Mutating a nanobody against a Cytophagales carrier domain-containing protein

The target is a carrier domain-containing protein from Cytophagales, possibly a single domain of it: MITHKTNSLRQNIAQLIQQQKGIRTSRILTQSFEQLGFDLVDLIDIILAVEHKFEVTIPDEVPLNSVDDFVSFIKGEGAAAPLAVH

The starting nanobody, numbered sequentially along the chain, is: EVQLVESGGGLVQPGGSLRLSCAASGYSVSDMELGWYRQAPGKGREFVAAIKDEDSTRYADSVKGRFTISRDNSKNTVYLQMNSLRAEDTAVYYCAAVFKRPGMGVYWGQGTQVTVSS

Predicted starting complex, target first:
Amino acid sequence: MITHKTNSLRQNIAQLIQQQKGIRTSRILTQSFEQLGFDLVDLIDIILAVEHKFEVTIPDEVPLNSVDDFVSFIKGEGAAAPLAVH
Amino acid sequence: EVQLVESGGGLVQPGGSLRLSCAASGYSVSDMELGWYRQAPGKGREFVAAIKDEDSTRYADSVKGRFTISRDNSKNTVYLQMNSLRAEDTAVYYCAAVFKRPGMGVYWGQGTQVTVSS
């Protein structure tokens, strides 16, 4: 079940990105944002969506090159609570 | 580390013009994609314009034909020329940057106020 919680967060972020950018979650889960061809606008759209959904503030300089970087940030915030889905 | 400082905001009449500047330090603007966002009171930040290369620019539909983004690598600065300003352009304008290479995040400036009012 712990593995399923981690997969759930990763999947939730991938679904959020799909909703924002229209890219299949299978590509989002396997490719970096550079490989997906994301530009500045794409990254900011995703950041704002993640901040809203998970009620976090992502500081400047946090490296965000893949879904896993968002997962690491949310887990590293000390948000021990389960995935926030608001 | 990257610092972005916006300037050039102010009070202007409808139909007027302003030029915003975003001076970067720490890294060359040629290694970054830079853009302008704005936030009106009670609203979220919205995209205005972005520049990746001299030939690769994007604009929000609401500003096309009125605003021009440009880059001067020798001054390490990105500009937003705003013409034919309207009341709905009133907002705090933010410069944002991301490196063209992976491993760096998005950087924001502190914002510069633009007010379009008679």

All structures, and all calls on whether a mutation helps, harms or maintains binding, are computed rather than measured.

The first design carries G103D in CDR3, where the glycine only grazes target P63 and N65. The variant's predicted affinity stays level with the starting nanobody's. D103 rests against P63 and hydrogen-bonds to N65, and binder K100 and M104 pick up contacts, but these seem to add little. The starting sequence remains the parent.

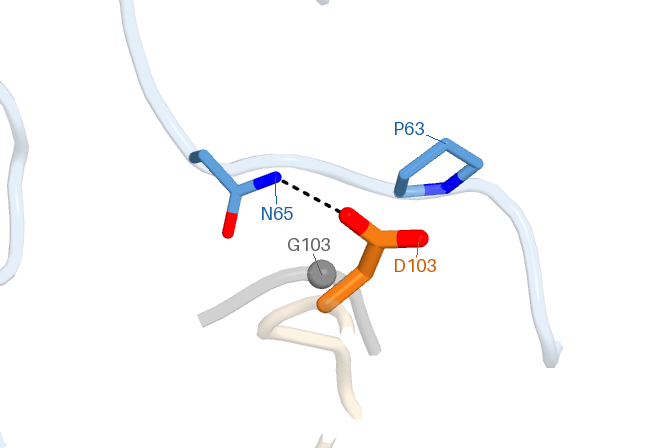
G103D beside target P63 and N65, with the old side chain gray, the new one orange and target residues blue. Only one of the repeated predictions is pictured each time, with dashes for its possible hydrogen bonds; a bond that most other predictions lack is treated as absent in the text.

E33R reverses a charge in CDR1. The glutamate lies against target D39 and L40, close to D39's like charge, and hydrogen-bonds to the L40 backbone. When E33R is introduced, the complex is predicted to be weaker, and no reliable pose emerges. Arginine might seem a natural partner for D39, but its side chain cannot accept a hydrogen bond from a backbone amide, which may matter more. The parent stays.

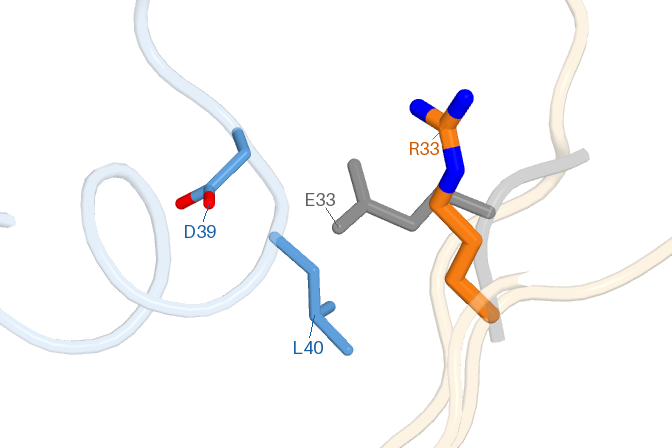
E33R with target D39 and L40.

G105Y puts a ring on a CDR3 glycine that hardly reaches target V62 and P63. It is predicted to improve binding. Y105 lies along target E61, V62 and P63, while binder M104 gains contact with target L43 and a main-chain hydrogen bond to L64. Aromatic rings sit well against proline, and this one likely covers loop surface that glycine left bare. This design becomes the parent.

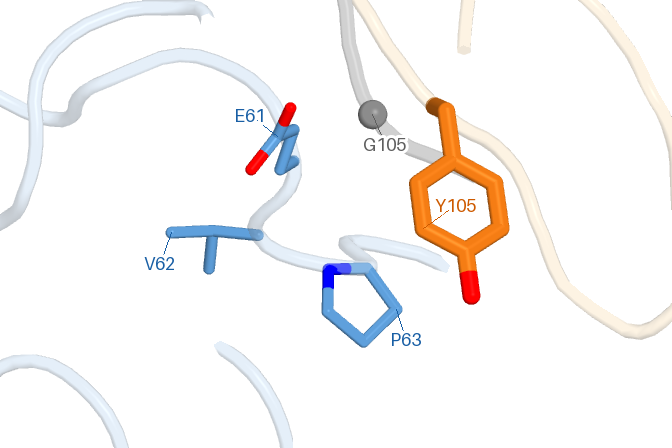
G105Y with target E61, V62 and P63.

The next design pairs E33W with Y105A. Binder E33 holds the target's L40 backbone, and Y105 covers E61 through P63. Engineered into the parent, the pair is predicted to loosen binding. W33 still touches D39 and L40 but lacks the hydrogen bond, and A105 reaches only E61. Either loss could be responsible, and a new salt bridge from binder K52 to target D39 apparently cannot compensate. Both mutations are dropped.

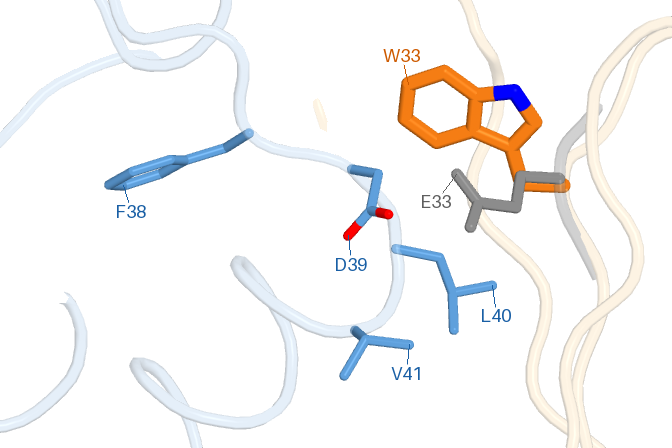
E33W with target F38, D39, L40 and V41.

G103S and M104I change neighbors in CDR3. G103 skims target N65, while M104 contacts target F33, E34, L43 and N65 and pairs backbones with L64. The variant's computed affinity rises above the parent's. S103 hydrogen-bonds to N65. I104 keeps the L43 contact and L64 pairing and adds a backbone hydrogen bond to N65, while binder K100 now bonds to the target's F38 backbone. Serine and the branched isoleucine may steady the loop, though their contributions cannot be separated. Both enter the parent.

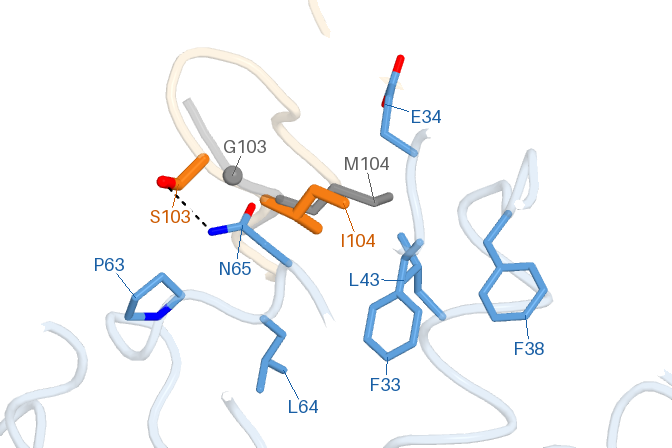
G103S and M104I with target F33, E34, L43, L64 and N65.

V106F enlarges a CDR3 residue resting on target I44 and I47. With it introduced, the modelled complex is about as tight as before. F106 keeps both contacts and extends to target I58, P59 and L64. The patch evidently has room for a ring, but the contacts do not explain why filling it brings no gain. The parent keeps valine.

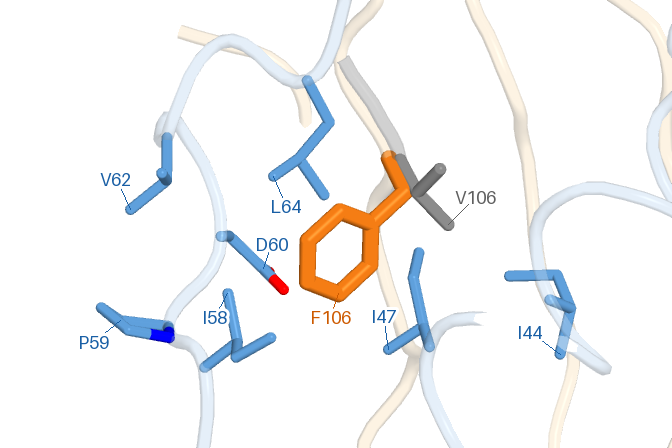
V106F with target I44, I47, I58, P59 and L64.

Y105F now joins V106F, altering the binder residues over target E61 through P63 and over I44 and I47. The pair is expected to make little difference to binding. F105 covers the same residues as tyrosine, and F106 reaches as far as before. Since V106F alone is neutral, the ring at 105 likely matters more than its hydroxyl. Neither mutation is kept.

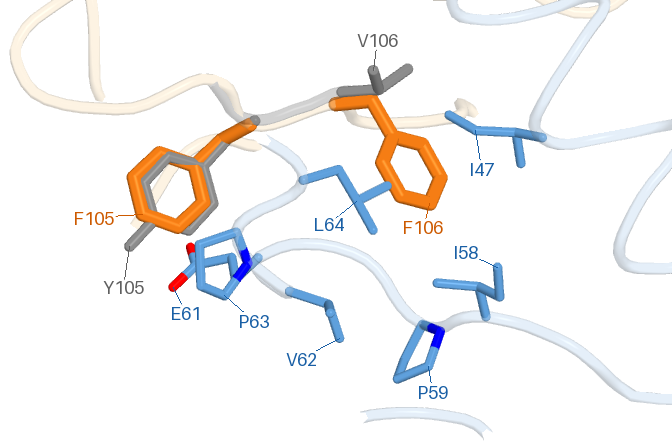
Y105F and V106F with target I47, I58, P59, E61, V62, P63 and L64.

S103E and Y107F alter two CDR3 residues, the serine bonded to target N65 and the tyrosine leaning on target D60. Engineered into the parent, they are predicted to preserve binding. E103 retains a hydrogen bond to N65 and also touches P63, and F107 stays against D60. Both replacements seem to do much the same job as the originals, and the parent stands.

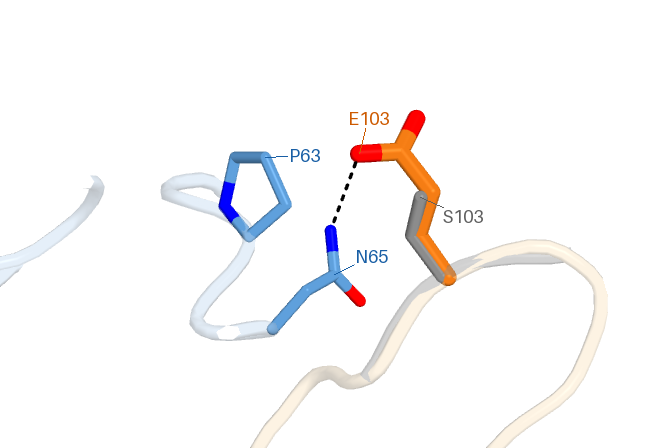
S103E with target P63 and N65.

A50M in CDR2 and A96M in CDR3 lengthen two alanines, the former just brushing target L40 and V41, the latter L40 and I44. The variant's predicted affinity sinks below the parent's. Both methionines make fuller contact with those residues, but binder E33 loses its packing against target D39, and V98 loses target L43. The added bulk may nudge the target out of its seat, so the alanines stay.

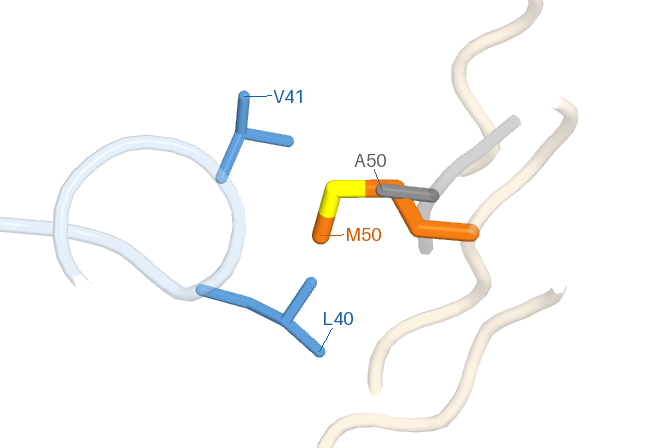
A50M with target L40 and V41.

L34I and G35W change two CDR1 residues that have only glancing contact with target L40. When they are introduced, the predicted complex is far weaker, with no dependable pose. Tryptophan may not fit in the space between the glycine and the target, although L34I could also contribute. The parent is unchanged.

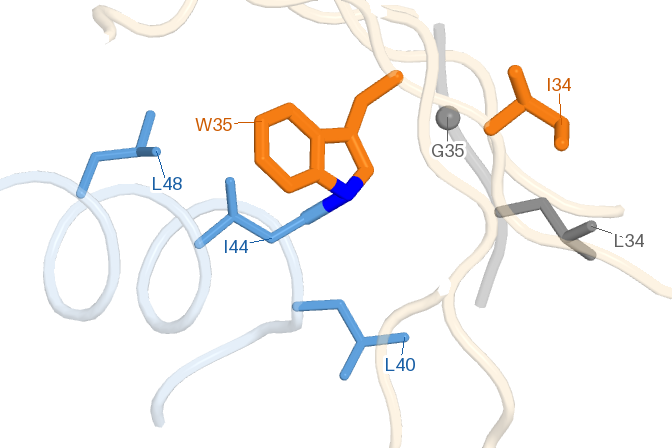
L34I and G35W with target L40, I44 and L48.

I104L moves the branch point of a binder residue that touches target L43 and bonds through its backbone to L64 and N65. It is predicted to impair binding. L104 keeps those bonds but loses L43, and binder K100 trades the target's F38 backbone for a salt bridge with target E34. Side-chain shape appears to count here, perhaps by setting the loop's position. Isoleucine is retained.

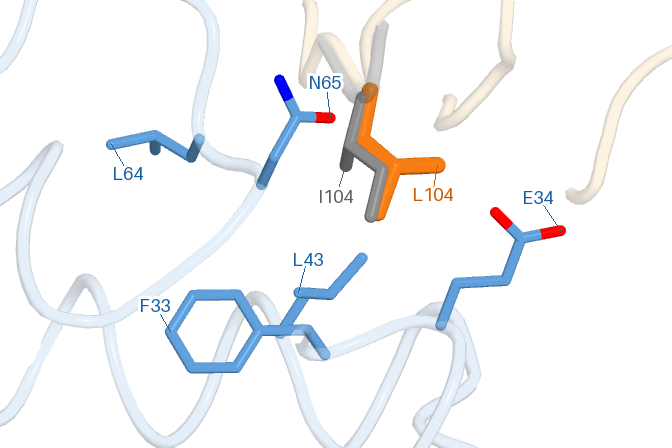
I104L with target F33, E34, L43, L64 and N65.

G35W is next combined with Y105D, replacing the binder glycine near target L40 and the ring over E61 through P63. Engineered into the parent, the pair is predicted to loosen binding greatly, and the model cannot place the nanobody with confidence. Tryptophan may again crowd L40, while aspartate removes the ring and brings negative charge toward target D60 and E61. Either could suffice, and both are discarded.

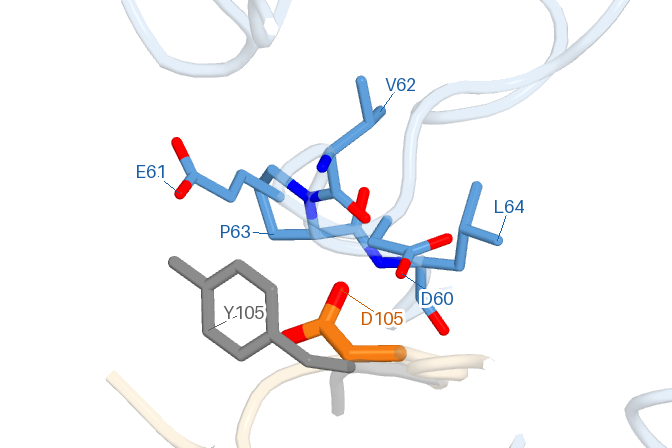
Y105D, laid onto the parent's pose, with target D60, E61, V62, P63 and L64.

L34F and G35E revisit the CDR1 pair at the edge of target L40. The variant's computed affinity falls far below the parent's, and its pose is uncertain. Glutamate may force a charge against the target's hydrophobic helix, or phenylalanine may disturb the nanobody's core. Every design replacing G35 fares very poorly, suggesting a lack of room, though none changes it alone. The parent stays.

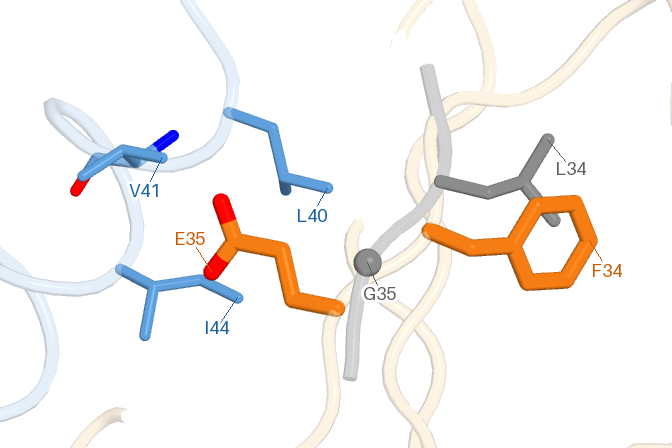
L34F and G35E with target L40, V41 and I44.

R58Q in CDR2 is paired with Y107K. The arginine forms a salt bridge with target D39 and touches V41, and the tyrosine sits against target D60. With both mutations introduced, the complex is predicted to be essentially as tight as before. Q58 nearly loses touch with its partners, while K107 forms a salt bridge with D60. One bridge may offset the other, or neither may matter much. The pair is not carried forward.

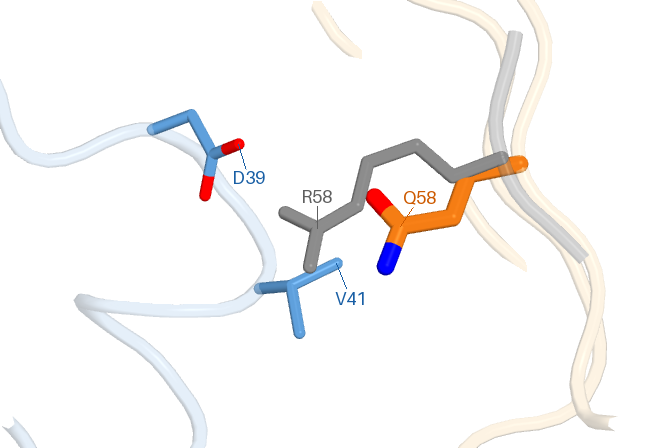
R58Q with target D39 and V41.

K100N and Y105D replace the CDR3 lysine bonded to the target's F38 backbone and the ring covering E61 through P63. Together they are expected to impair binding severely. N100 bonds to target E34 instead, D105 scarcely meets the loop, and binder S103 loses its bond to N65. Swapping a ring for an acid beside an acidic loop is a plausible cause, though K100N may share the blame. Neither is kept.

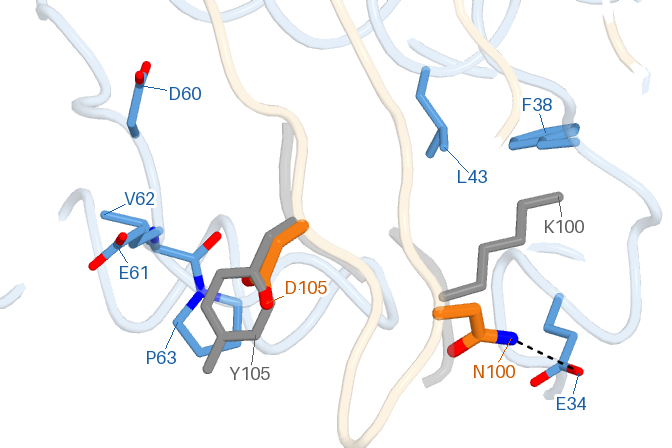
K100N and Y105D with target E34, F38, D60, E61, V62 and P63.

R58K and V98L are conservative changes. Binder R58 bridges to target D39 and touches V41, and V98 in CDR3 contacts target L40 and L43. Engineered into the parent, the pair is predicted to tighten binding. K58 keeps the salt bridge, L98 extends to D39 while holding both leucines, and binder K52 also forms a salt bridge with D39. A snugger hydrophobic fit and better charge pairing could each contribute. This design becomes the parent.

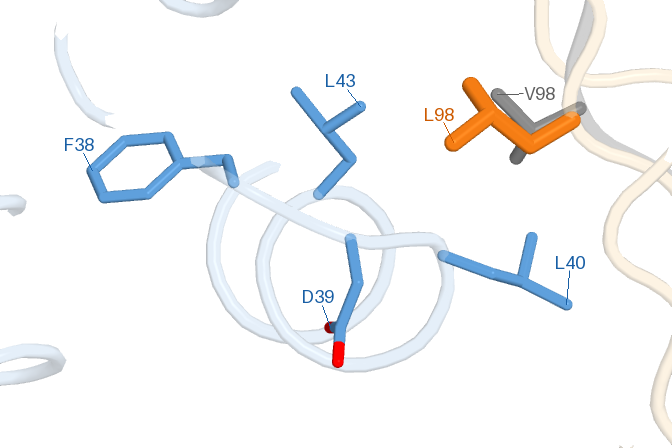
V98L with target F38, D39, L40 and L43.

K52L removes the CDR2 charge that has just paired with target D39. The variant's predicted affinity stays level with the parent's. L52 lies against D39 without a salt bridge, and binder E33 is no longer close to that like charge. The K52 bridge seems dispensable, perhaps because K58 also serves D39. The parent keeps its lysine.

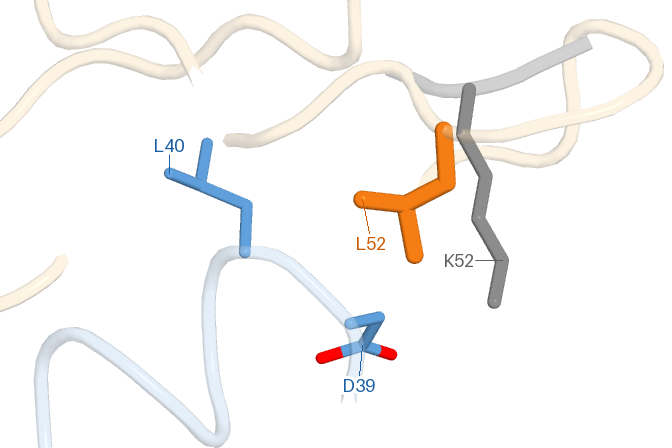
K52L with target D39 and L40.

E33Q and K100N alter the binder residues bonded to the target backbone at L40 and F38, respectively. When they are introduced, the modelled complex is about equally tight. Q33 keeps the L40 bond, N100 only grazes target E34, and binder K58 loses its bridge to D39. This suggests that position 33 needs a hydrogen-bond acceptor more than a charge, and that Y105D caused most of the earlier loss seen with K100N. The parent stands.

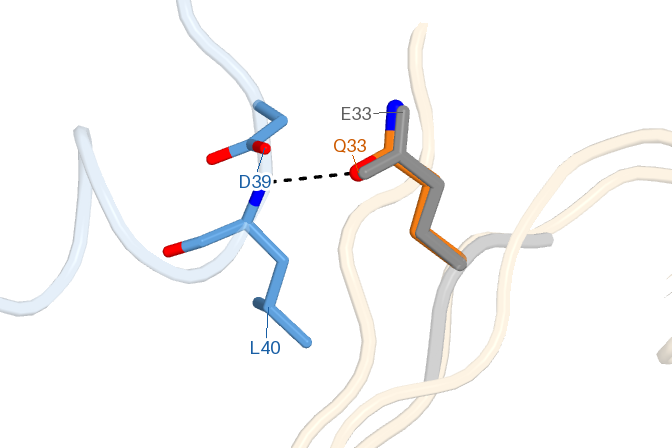
E33Q with target D39 and L40.

S103Q lengthens the binder side chain that hydrogen-bonds to target N65. It is predicted to make little difference to binding. Q103 gives up the bond and lies against P63 and N65 instead. As with aspartate and glutamate, the position seems tolerant of polar residues. Serine stays.

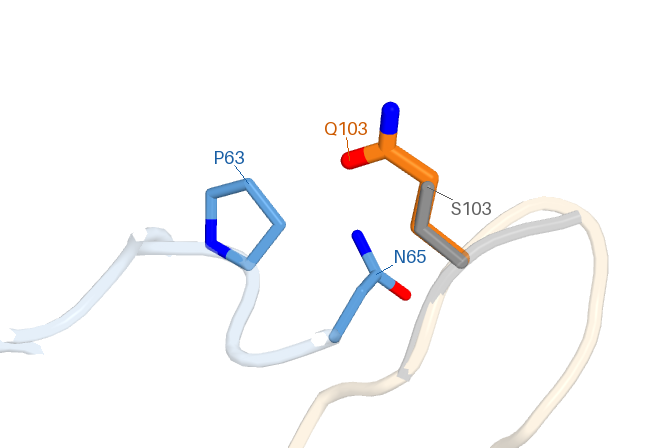
S103Q with target P63 and N65.

The best design overall carries R58K, V98L, G103S, M104I and G105Y. It is predicted to bind far better than the starting nanobody, with a confidently modelled interface. Its sequence is: EVQLVESGGGLVQPGGSLRLSCAASGYSVSDMELGWYRQAPGKGREFVAAIKDEDSTKYADSVKGRFTISRDNSKNTVYLQMNSLRAEDTAVYYCAALFKRPSIYVYWGQGTQVTVSS

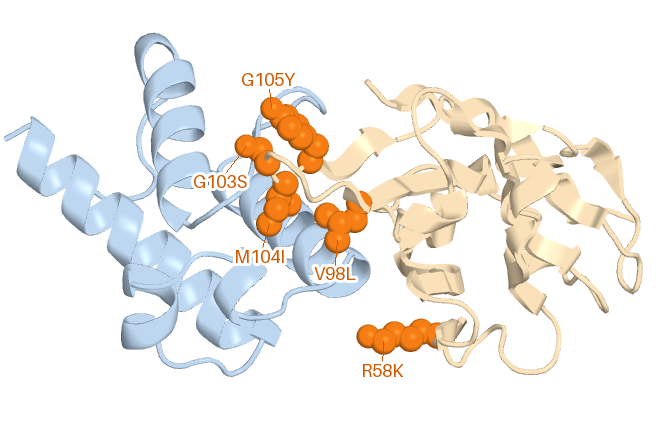
The final complex, with the target pale blue, the binder pale orange and side chains that differ from the start as orange spheres.

The predictions favor a binder that covers the target's hydrophobic helix, L40 through I47, while following its loop from D60 to N65. Along that loop, the clearest preference is an aromatic ring at binder 105, over target E61, V62 and P63. Designs with alanine or aspartate there do worse. At binder 104, isoleucine is preferred to leucine, with its backbone bonded to target L64 and N65. On the helix, the favored design has binder L98 against L40 and L43, F47 against V41, and Y37, V106 and W108 against I44, though the framework residues are untested.

Near target D39, the predictions favor glutamate or glutamine at binder 33, able to accept a hydrogen bond from the L40 backbone, and disfavor arginine. Binder lysines at 52 and 58 complement D39, but neither bridge appears essential by itself. Binder positions 103, 106 and 107 tolerate the alternatives tried without a clear gain of their own. The main things to avoid are an acid at binder 105 and added bulk facing target L40, where the predictions favor keeping binder G35, A50 and A96 small.